Client: The target is a bacterial four helix bundle protein.

Target sequence: MAEAAYEKLKFYQDICEIRRLIYRITERFAKTHLRLVSQMRDAARSAKQNIREGYKKGTVGEFSHSIRISLGSLEELSGDVEDCLEDGLISKDEFTQLSNLFKSADYMSRRYLESLYKMERAGTWKTPGSRNKKQPPVTFSRPERKQATSSNIR

Starting minibinder: QVDLDFEGVDFDLLDLVQIIYEGIEDLDELKEVVKKRFGLSDEEAKYYSKTAKDVQIQILIEIAEEFGNQ

Structure prediction before any mutation:
């Protein structure tokens, strides 16, 4: 069984671990927090599923867009996790573990998006040891307008 | 696959190292400029310079696996 390349992405693995931790941690929350638990689990699931679904759409622009949507779900979840710590629902160790994963996923995904942006502007693919791989981007569709040019380093 | 350890890292500092010194290939040279620029200990400068390069390598591998042809 072949594993899709996106499953090997560092930030995707971080998101998968975040989702696993959220489900495990929220299992012990009292029923008075049912809406919060549902919200946190939905955000974690959304972050993961957006990567998977965006990848399967087949273009760099669609994948880049989906990564950014996934980051929005992680940002929402990160706020909930901060509130959980403040409200005493999770331990400091649990908060630190999740925060490290949030920061890792955010950092690595932004570096990945920058590389996609550079690749698309240059119109080239660069792989280690690649000589002249200017194959037609049959798996690339032309990006719609500037969807893949969202380098927001300003 | 690169072994990335971000425990205790200052991601803002790491980002600055990435942006400012992207063009430095030599790890010893990178370590020295980072140490001087940010007033780091030798151990910290070694960590940030190596980690910045390891991130670059990891991203190149990931791009190659997603879009490269063999």
């Amino acid at each position: 069984m072949a594993e899709a390349a996106y499953e090997k992405l560092k930030f995707y693995q971080d998101i998968c671990e975040i989702r696993r931790l959220i489900y495990r941690i929220t299992e012990r929350f009292a029923k008075t927090h049912l809406r919060l638990v549902s919200q946190m689990r939905d955000a974690a699931r959304s972050a993961k599923q957006n990567i998977r679904e965006g990848y399967k759409k087949g273009t760099v622009g669609e994948f880049s867009h989906s990564i950014r949507i996934s980051l929005g779900s992680l940002e929402e979840l990160s706020g909930d996790v901060e509130d959980c710590l403040e409200d005493g629902l999770i331990s400091k160790d649990e908060f630190t573990q999740l925060s490290n994963l949030f920061k890792s996923a955010d950092y690595m995904s932004r570096r990945y998006l920058e590389s996609l942006y550079k690749m698309e502007r240059a119109g080239t693919w660069k792989t280690p040891g690649s000589r002249n791989k200017k194959q037609p981007p049959v798996t690339f569709s032309r990006p719609e307008r500037k969807q893949a040019t969202s380098s927001n380093i300003r | 696959q690169v072994d990335l350890d971000f425990e205790g890292v200052d991601f803002d500092l790491l980002d600055l190292v990435q942006i400012i010194y992207e063009g430095i290939e030599d790890l010893d040279e990178l370590k020295e400029v980072v140490k001087k620029r940010f007033g780091l200990s030798d151990e910290e400068a070694k960590y940030y310079s190596k980690t910045a390069k390891d991130v670059q390598i990891q991203i190149l591998i990931e791009i190659a696996e997603e879009f490269g042809n063999q």

Consultant: Every structure and outcome here is a computed prediction, not an experimental measurement.

Client: After Val9→Thr, how well does this binder bind?

Consultant: Far less well, the predictions say. Binder Val9 sits in a loop without steady target contact, yet the mutant has no reliable placement. Contacts don't explain this; perhaps the loop needs a nonpolar side chain to hold its shape.

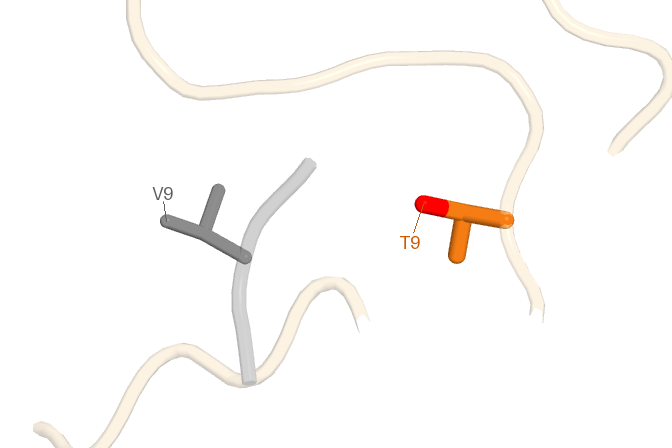
Val9→Thr overlaid on the earlier pose, old side chain gray and new orange, with target residues, otherwise blue, too distant to draw. In every panel, a dashed line is a polar contact in that particular model; only those that persist from model to model count as bonds in the text.

Client: I'm tempted to drop Phe11→Ile + Leu14→Tyr. Would I miss a better binder?

Consultant: No, predicted binding declines sharply. In the binder's first helix, Phe11 rests against target Lys103 and Tyr107, and Leu14 against that same tyrosine. The mutant cannot be placed confidently. Reshaping this hydrophobic patch may spoil the fit, but neither change can be blamed alone.

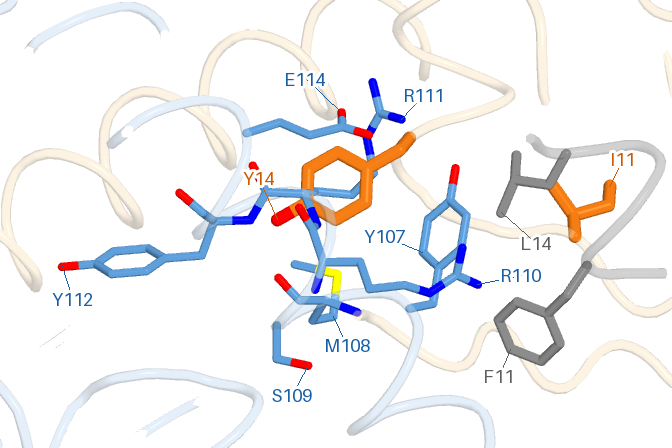
Phe11→Ile + Leu14→Tyr overlaid on the earlier pose, with target Tyr107, Met108 and Arg111.

Client: What is the expected outcome of Ile19→Gln + Ile63→Tyr?

Consultant: Diminished binding is expected. Binder Ile19, in helix 1, has no steady target partner, while Ile63, in helix 3, meets target Tyr112, Ser115, Leu116 and Met119. No dependable pose emerges. Tyrosine might crowd that site, or glutamine might unsettle the binder's fold.

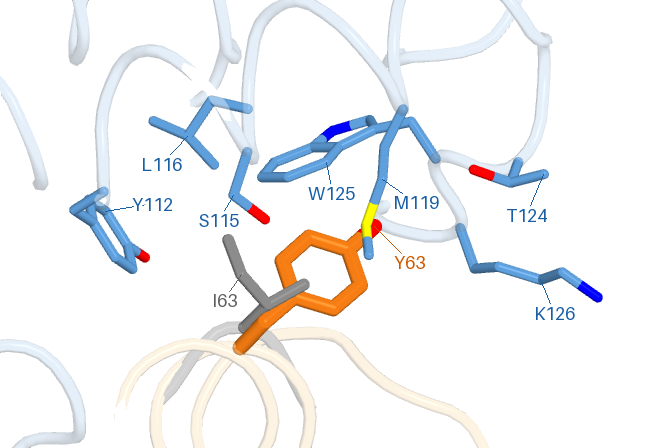
Ile63→Tyr with target Tyr112, Ser115, Leu116 and Met119.

Client: Report the expected outcome of Asp15→Glu relative to the incumbent.

Consultant: Predicted binding is comparable, so the starting design stays. Binder Asp15, in helix 1, forms a salt bridge with target Arg111. The longer glutamate only grazes target Tyr107 and Arg111. The pose shifts and binder Phe11 gains target Ser104, possibly offsetting the lost bridge.

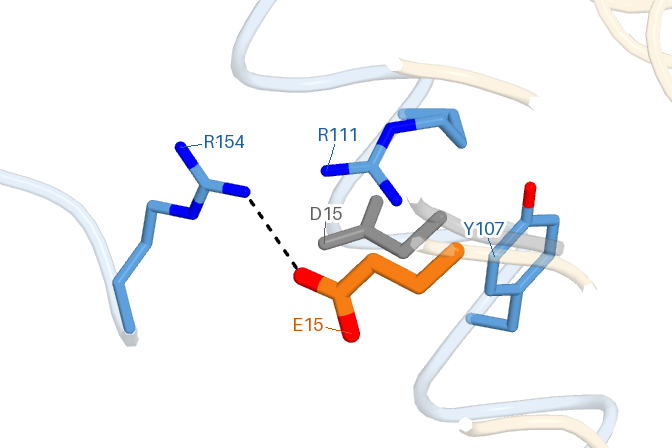
Asp15→Glu with target Tyr107, Arg111 and Arg154.

Client: After Glu66→Ile, how well does it bind?

Consultant: Better than before, by prediction, and this mutant becomes the incumbent. In binder helix 3, Glu66 lies against target Tyr55; isoleucine keeps that and adds target Ala5, Leu9, Phe63 and Phe140. This largely hydrophobic pocket seems to prefer a nonpolar occupant. Binder Glu65 also gains target Lys8, while binder Phe67 loses target Trp125.

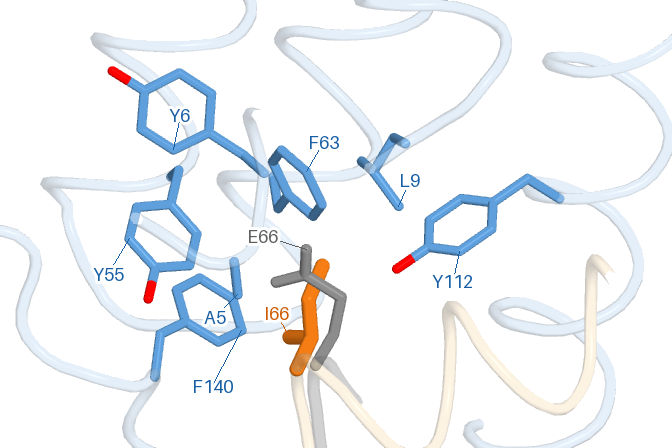
Glu66→Ile with target Ala5, Leu9, Tyr55, Phe63 and Phe140.

Client: Would dropping Glu7→Asp + Ile63→Asn mean missing a better binder?

Consultant: Yes, predicted binding improves, and both changes join the incumbent. Binder loop residue Glu7 brushes target Asn100, whereas aspartate has no steady partner. Like the isoleucine, binder Asn63 lies against target Tyr112 and Met119, but its amide adds hydrogen bonds to Tyr112 and Ser115. Binder Ile66 also gains target Tyr6. The hydrogen bonds are a plausible cause, though neither change is tested alone.

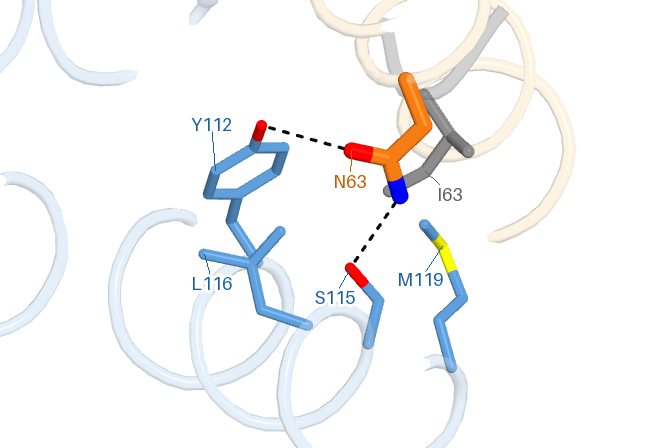
Ile63→Asn with target Tyr112, Ser115, Leu116 and Met119.

Client: What should I expect from Ile66→Glu?

Consultant: Greatly diminished predicted binding. Glutamate keeps target Tyr55 but gives up Ala5, Tyr6 and Leu9, and binder Asn63 loses its hydrogen bond and packing with target Tyr112. Filling the pocket apparently helps hold the neighboring helical turn in place.

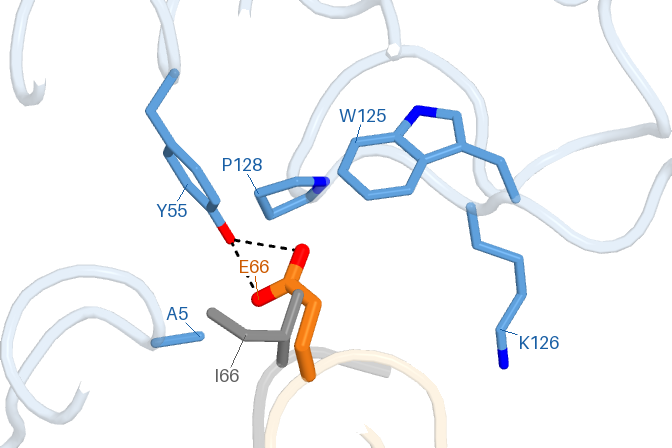
Ile66→Glu, the old binder overlaid on the new pose, with target Ala5, Tyr55 and Trp125.

Client: How does Phe67→Ala compare with the incumbent?

Consultant: Binding is predicted to be impaired. Binder Phe67, in helix 3, covers target Val60, Leu116, Met119 and Trp125; alanine merely skims target Lys126. Other contacts rearrange, but a methyl group probably cannot replace the ring on this hydrophobic surface.

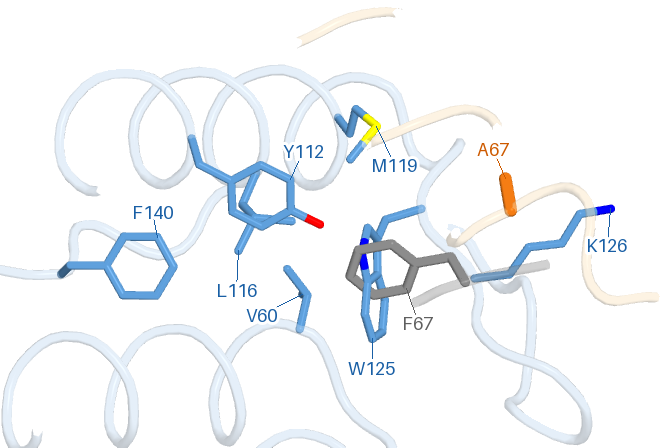
Phe67→Ala with target Val60, Leu116, Met119, Trp125 and Lys126.

Client: How well does it bind after Leu4→Lys?

Consultant: Less well, as modelled. Binder loop residue Leu4 leans on target Lys10 and Met108. Lysine loses the methionine and hardly reaches Lys10, which binder Val2 now contacts. Lost hydrophobic packing and neighboring positive charges could both contribute.

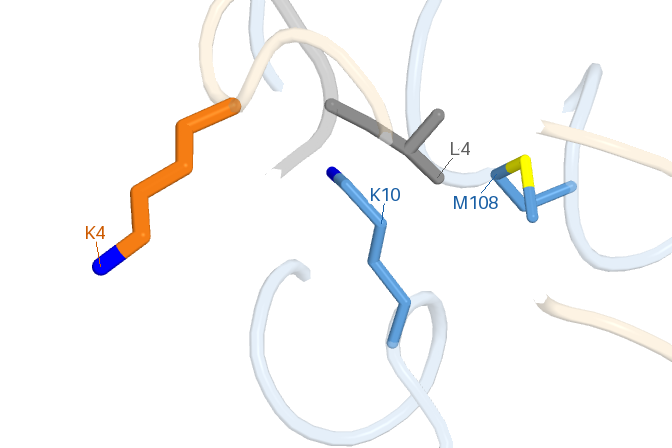
Leu4→Lys with target Lys10 and Met108.

Client: If I drop Leu14→Met, do I miss a better binder?

Consultant: No, computed binding falls steeply. Binder Leu14 sits against target Tyr107, but methionine finds no lasting contact. The pose shifts, binder Gln18 loses its hydrogen bond to that tyrosine, and binder Asn63 loses packing against target Tyr112. Leucine's branched shape may matter beyond its hydrophobicity.

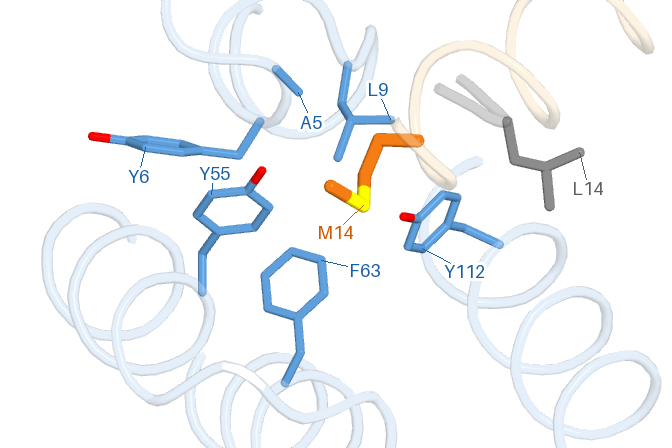
Leu14→Met, the old binder overlaid on the new pose, with target Tyr6, Leu9, Tyr55 and Tyr112.

Client: What is the expected outcome of Gln18→His?

Consultant: Improved predicted binding, so the incumbent takes this change. In binder helix 1, Gln18 hydrogen-bonds to target Tyr107 and touches Arg111. Histidine instead both packs against and hydrogen-bonds to target Arg111 and Glu114. Its ring can donate and accept hydrogen bonds, which may suit this oppositely charged pair, even though binder Glu22 now lies near the like-charged target Glu114.

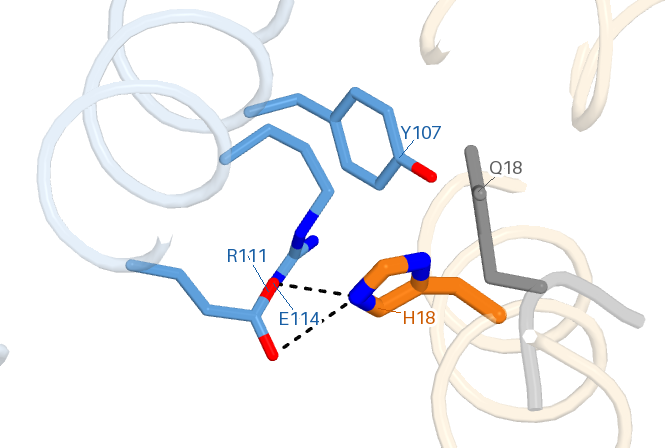
Gln18→His with target Tyr107, Arg111 and Glu114.

Client: Report on Phe6→Trp + Glu22→Pro relative to the incumbent.

Consultant: Expected binding is impaired. Both are binder loop positions. Phe6 contacts target Ser104 and Met108; tryptophan hydrogen-bonds to Ser104 and meets Tyr107 and Met108. Proline removes Glu22's salt bridge with target Lys118, along with its closeness to Glu114. The pose shifts, and binder helix 3 loses target Pro128 and Gly129. Either change could be responsible.

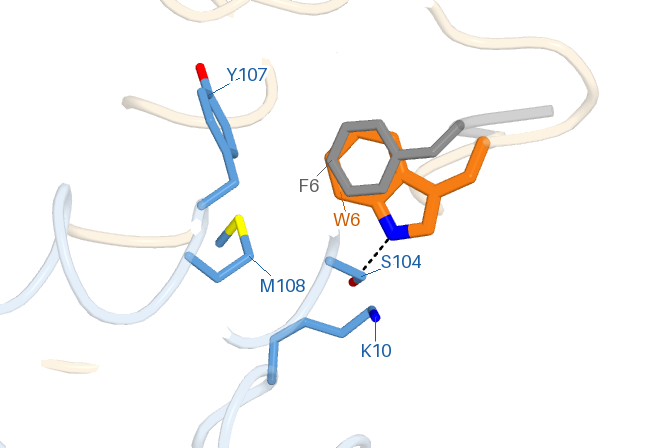
Phe6→Trp with target Ser104, Tyr107 and Met108.

Client: After Gln70→Glu, how well does it bind?

Consultant: About as well as before, by prediction, so the incumbent stays. The binder's terminal residue trades packing against target Lys126 for a glancing contact with Arg131. This end probably contributes little.

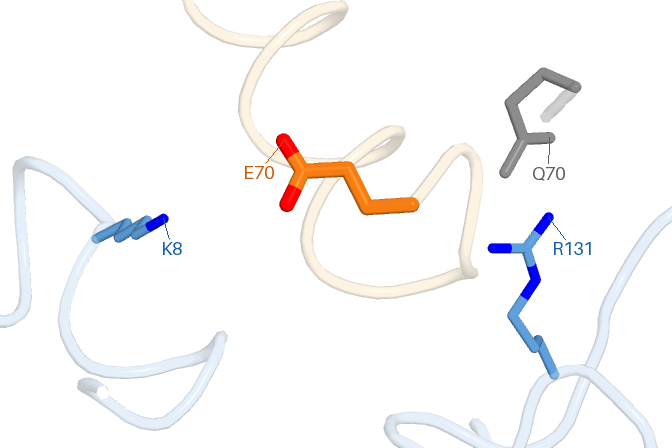
Gln70→Glu, the old binder overlaid on the new pose, with target Lys8 and Arg131.

Client: I'm tempted to skip Ile66→Phe. Would that cost me a better binder?

Consultant: No, predicted binding is far weaker. Phenylalanine retains target Ala5, Tyr6, Tyr55 and Phe63, but loses Leu9, Pro128 and a backbone-to-backbone hydrogen bond with Gly129. Binder Phe67 also loses target Pro128. The ring may be too bulky for that target loop to settle alongside.

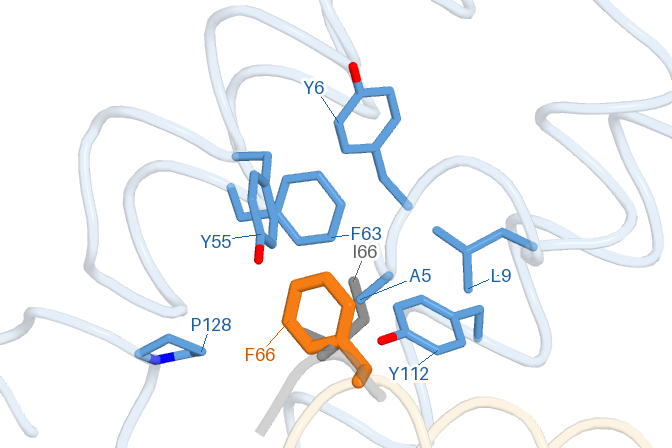
Ile66→Phe with target Ala5, Tyr6, Leu9, Tyr55, Phe63 and Pro128.

Client: What should I expect from Phe11→Ile + Ile66→Trp?

Consultant: Greatly diminished binding is predicted. Binder position 11 keeps target Lys103 but loses Ser104 and Tyr107. Tryptophan gains target Trp125 while losing Tyr6, Leu9, Pro128 and the Gly129 bond. The pose shifts, with binder Phe6 leaving target Met108. Crowding in the pocket would fit, but the two effects cannot be separated.

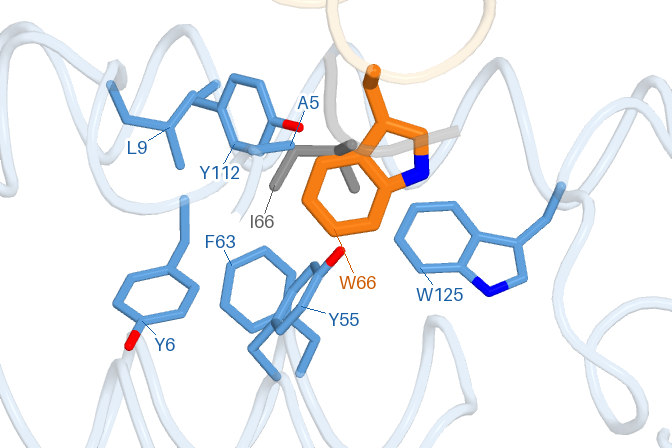
Ile66→Trp with target Ala5, Tyr55, Phe63 and Trp125.

Client: How does Asp15→Asn + Asn63→Gly compare with the incumbent?

Consultant: Predicted binding is severely impaired, and the pose is different. Binder Asp15 lies against target Tyr107 and forms salt bridges with Arg110 and Arg111; neutral asparagine offers just a hydrogen bond to Arg111. Binder Gly63 loses the hydrogen bonds to target Tyr112 and Ser115, scarcely reaching the tyrosine, and may loosen its own helix. Both changes plausibly hurt.

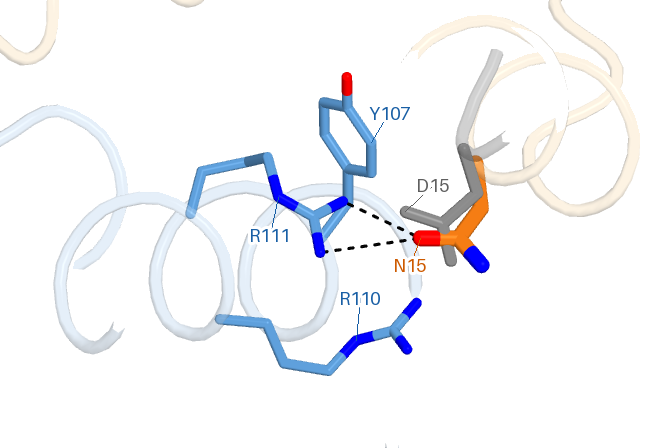
Asp15→Asn with target Tyr107, Arg110 and Arg111.

Client: After Val9→Leu, how well does it bind?

Consultant: Far less well, as computed. Binder Val9 still has no steady target partner, and the mutant has no trustworthy pose, so contacts offer no explanation. Since both polar threonine and larger leucine fare badly, the loop may need valine's size as well as its nonpolar character.

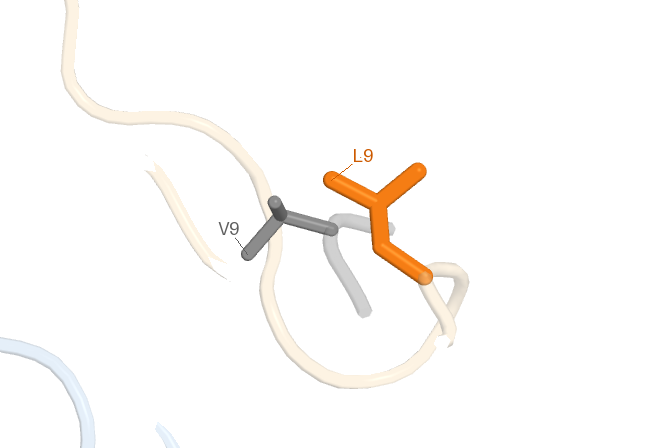
Val9→Leu overlaid on the earlier pose, with no target residue near enough to draw.

Client: Which design is best overall?

Consultant: The incumbent with Glu7→Asp + Gln18→His + Ile63→Asn + Glu66→Ile. It is predicted to bind far better than the start, with a confidently modelled interface.

Its sequence: QVDLDFDGVDFDLLDLVHIIYEGIEDLDELKEVVKKRFGLSDEEAKYYSKTAKDVQIQILIENAEIFGNQ

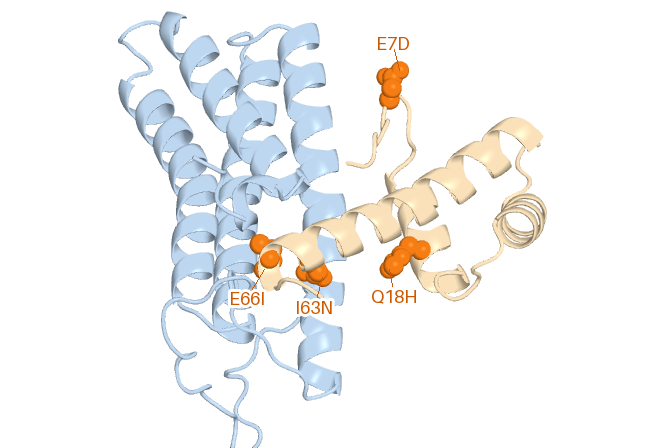
The whole final complex, target pale blue and binder pale orange, with side chains that differ from the start as orange spheres.

Client: What does this target want from a binder?

Consultant: The predictions favor closely fitted hydrophobic side chains. Binder Ile66 fills the pocket around target Leu9, Tyr55 and Phe63, and binder Phe67 covers target Val60, Leu116 and Met119. Binder Phe11 and Leu14 meet target Tyr107, while binder Leu4 and Phe6 meet target Met108.

They also favor matched polar groups: binder Asp15 for target Arg110 and Arg111, binder His18 for target Arg111 and Glu114, and probably binder Asn63 for target Tyr112 and Ser115.

On the binder, they argue against glutamate or a bulky aromatic at 66, alanine at 67, lysine at 4 and methionine at 14. They also favor keeping Val9, where even modest changes are costly despite its lack of steady target contact.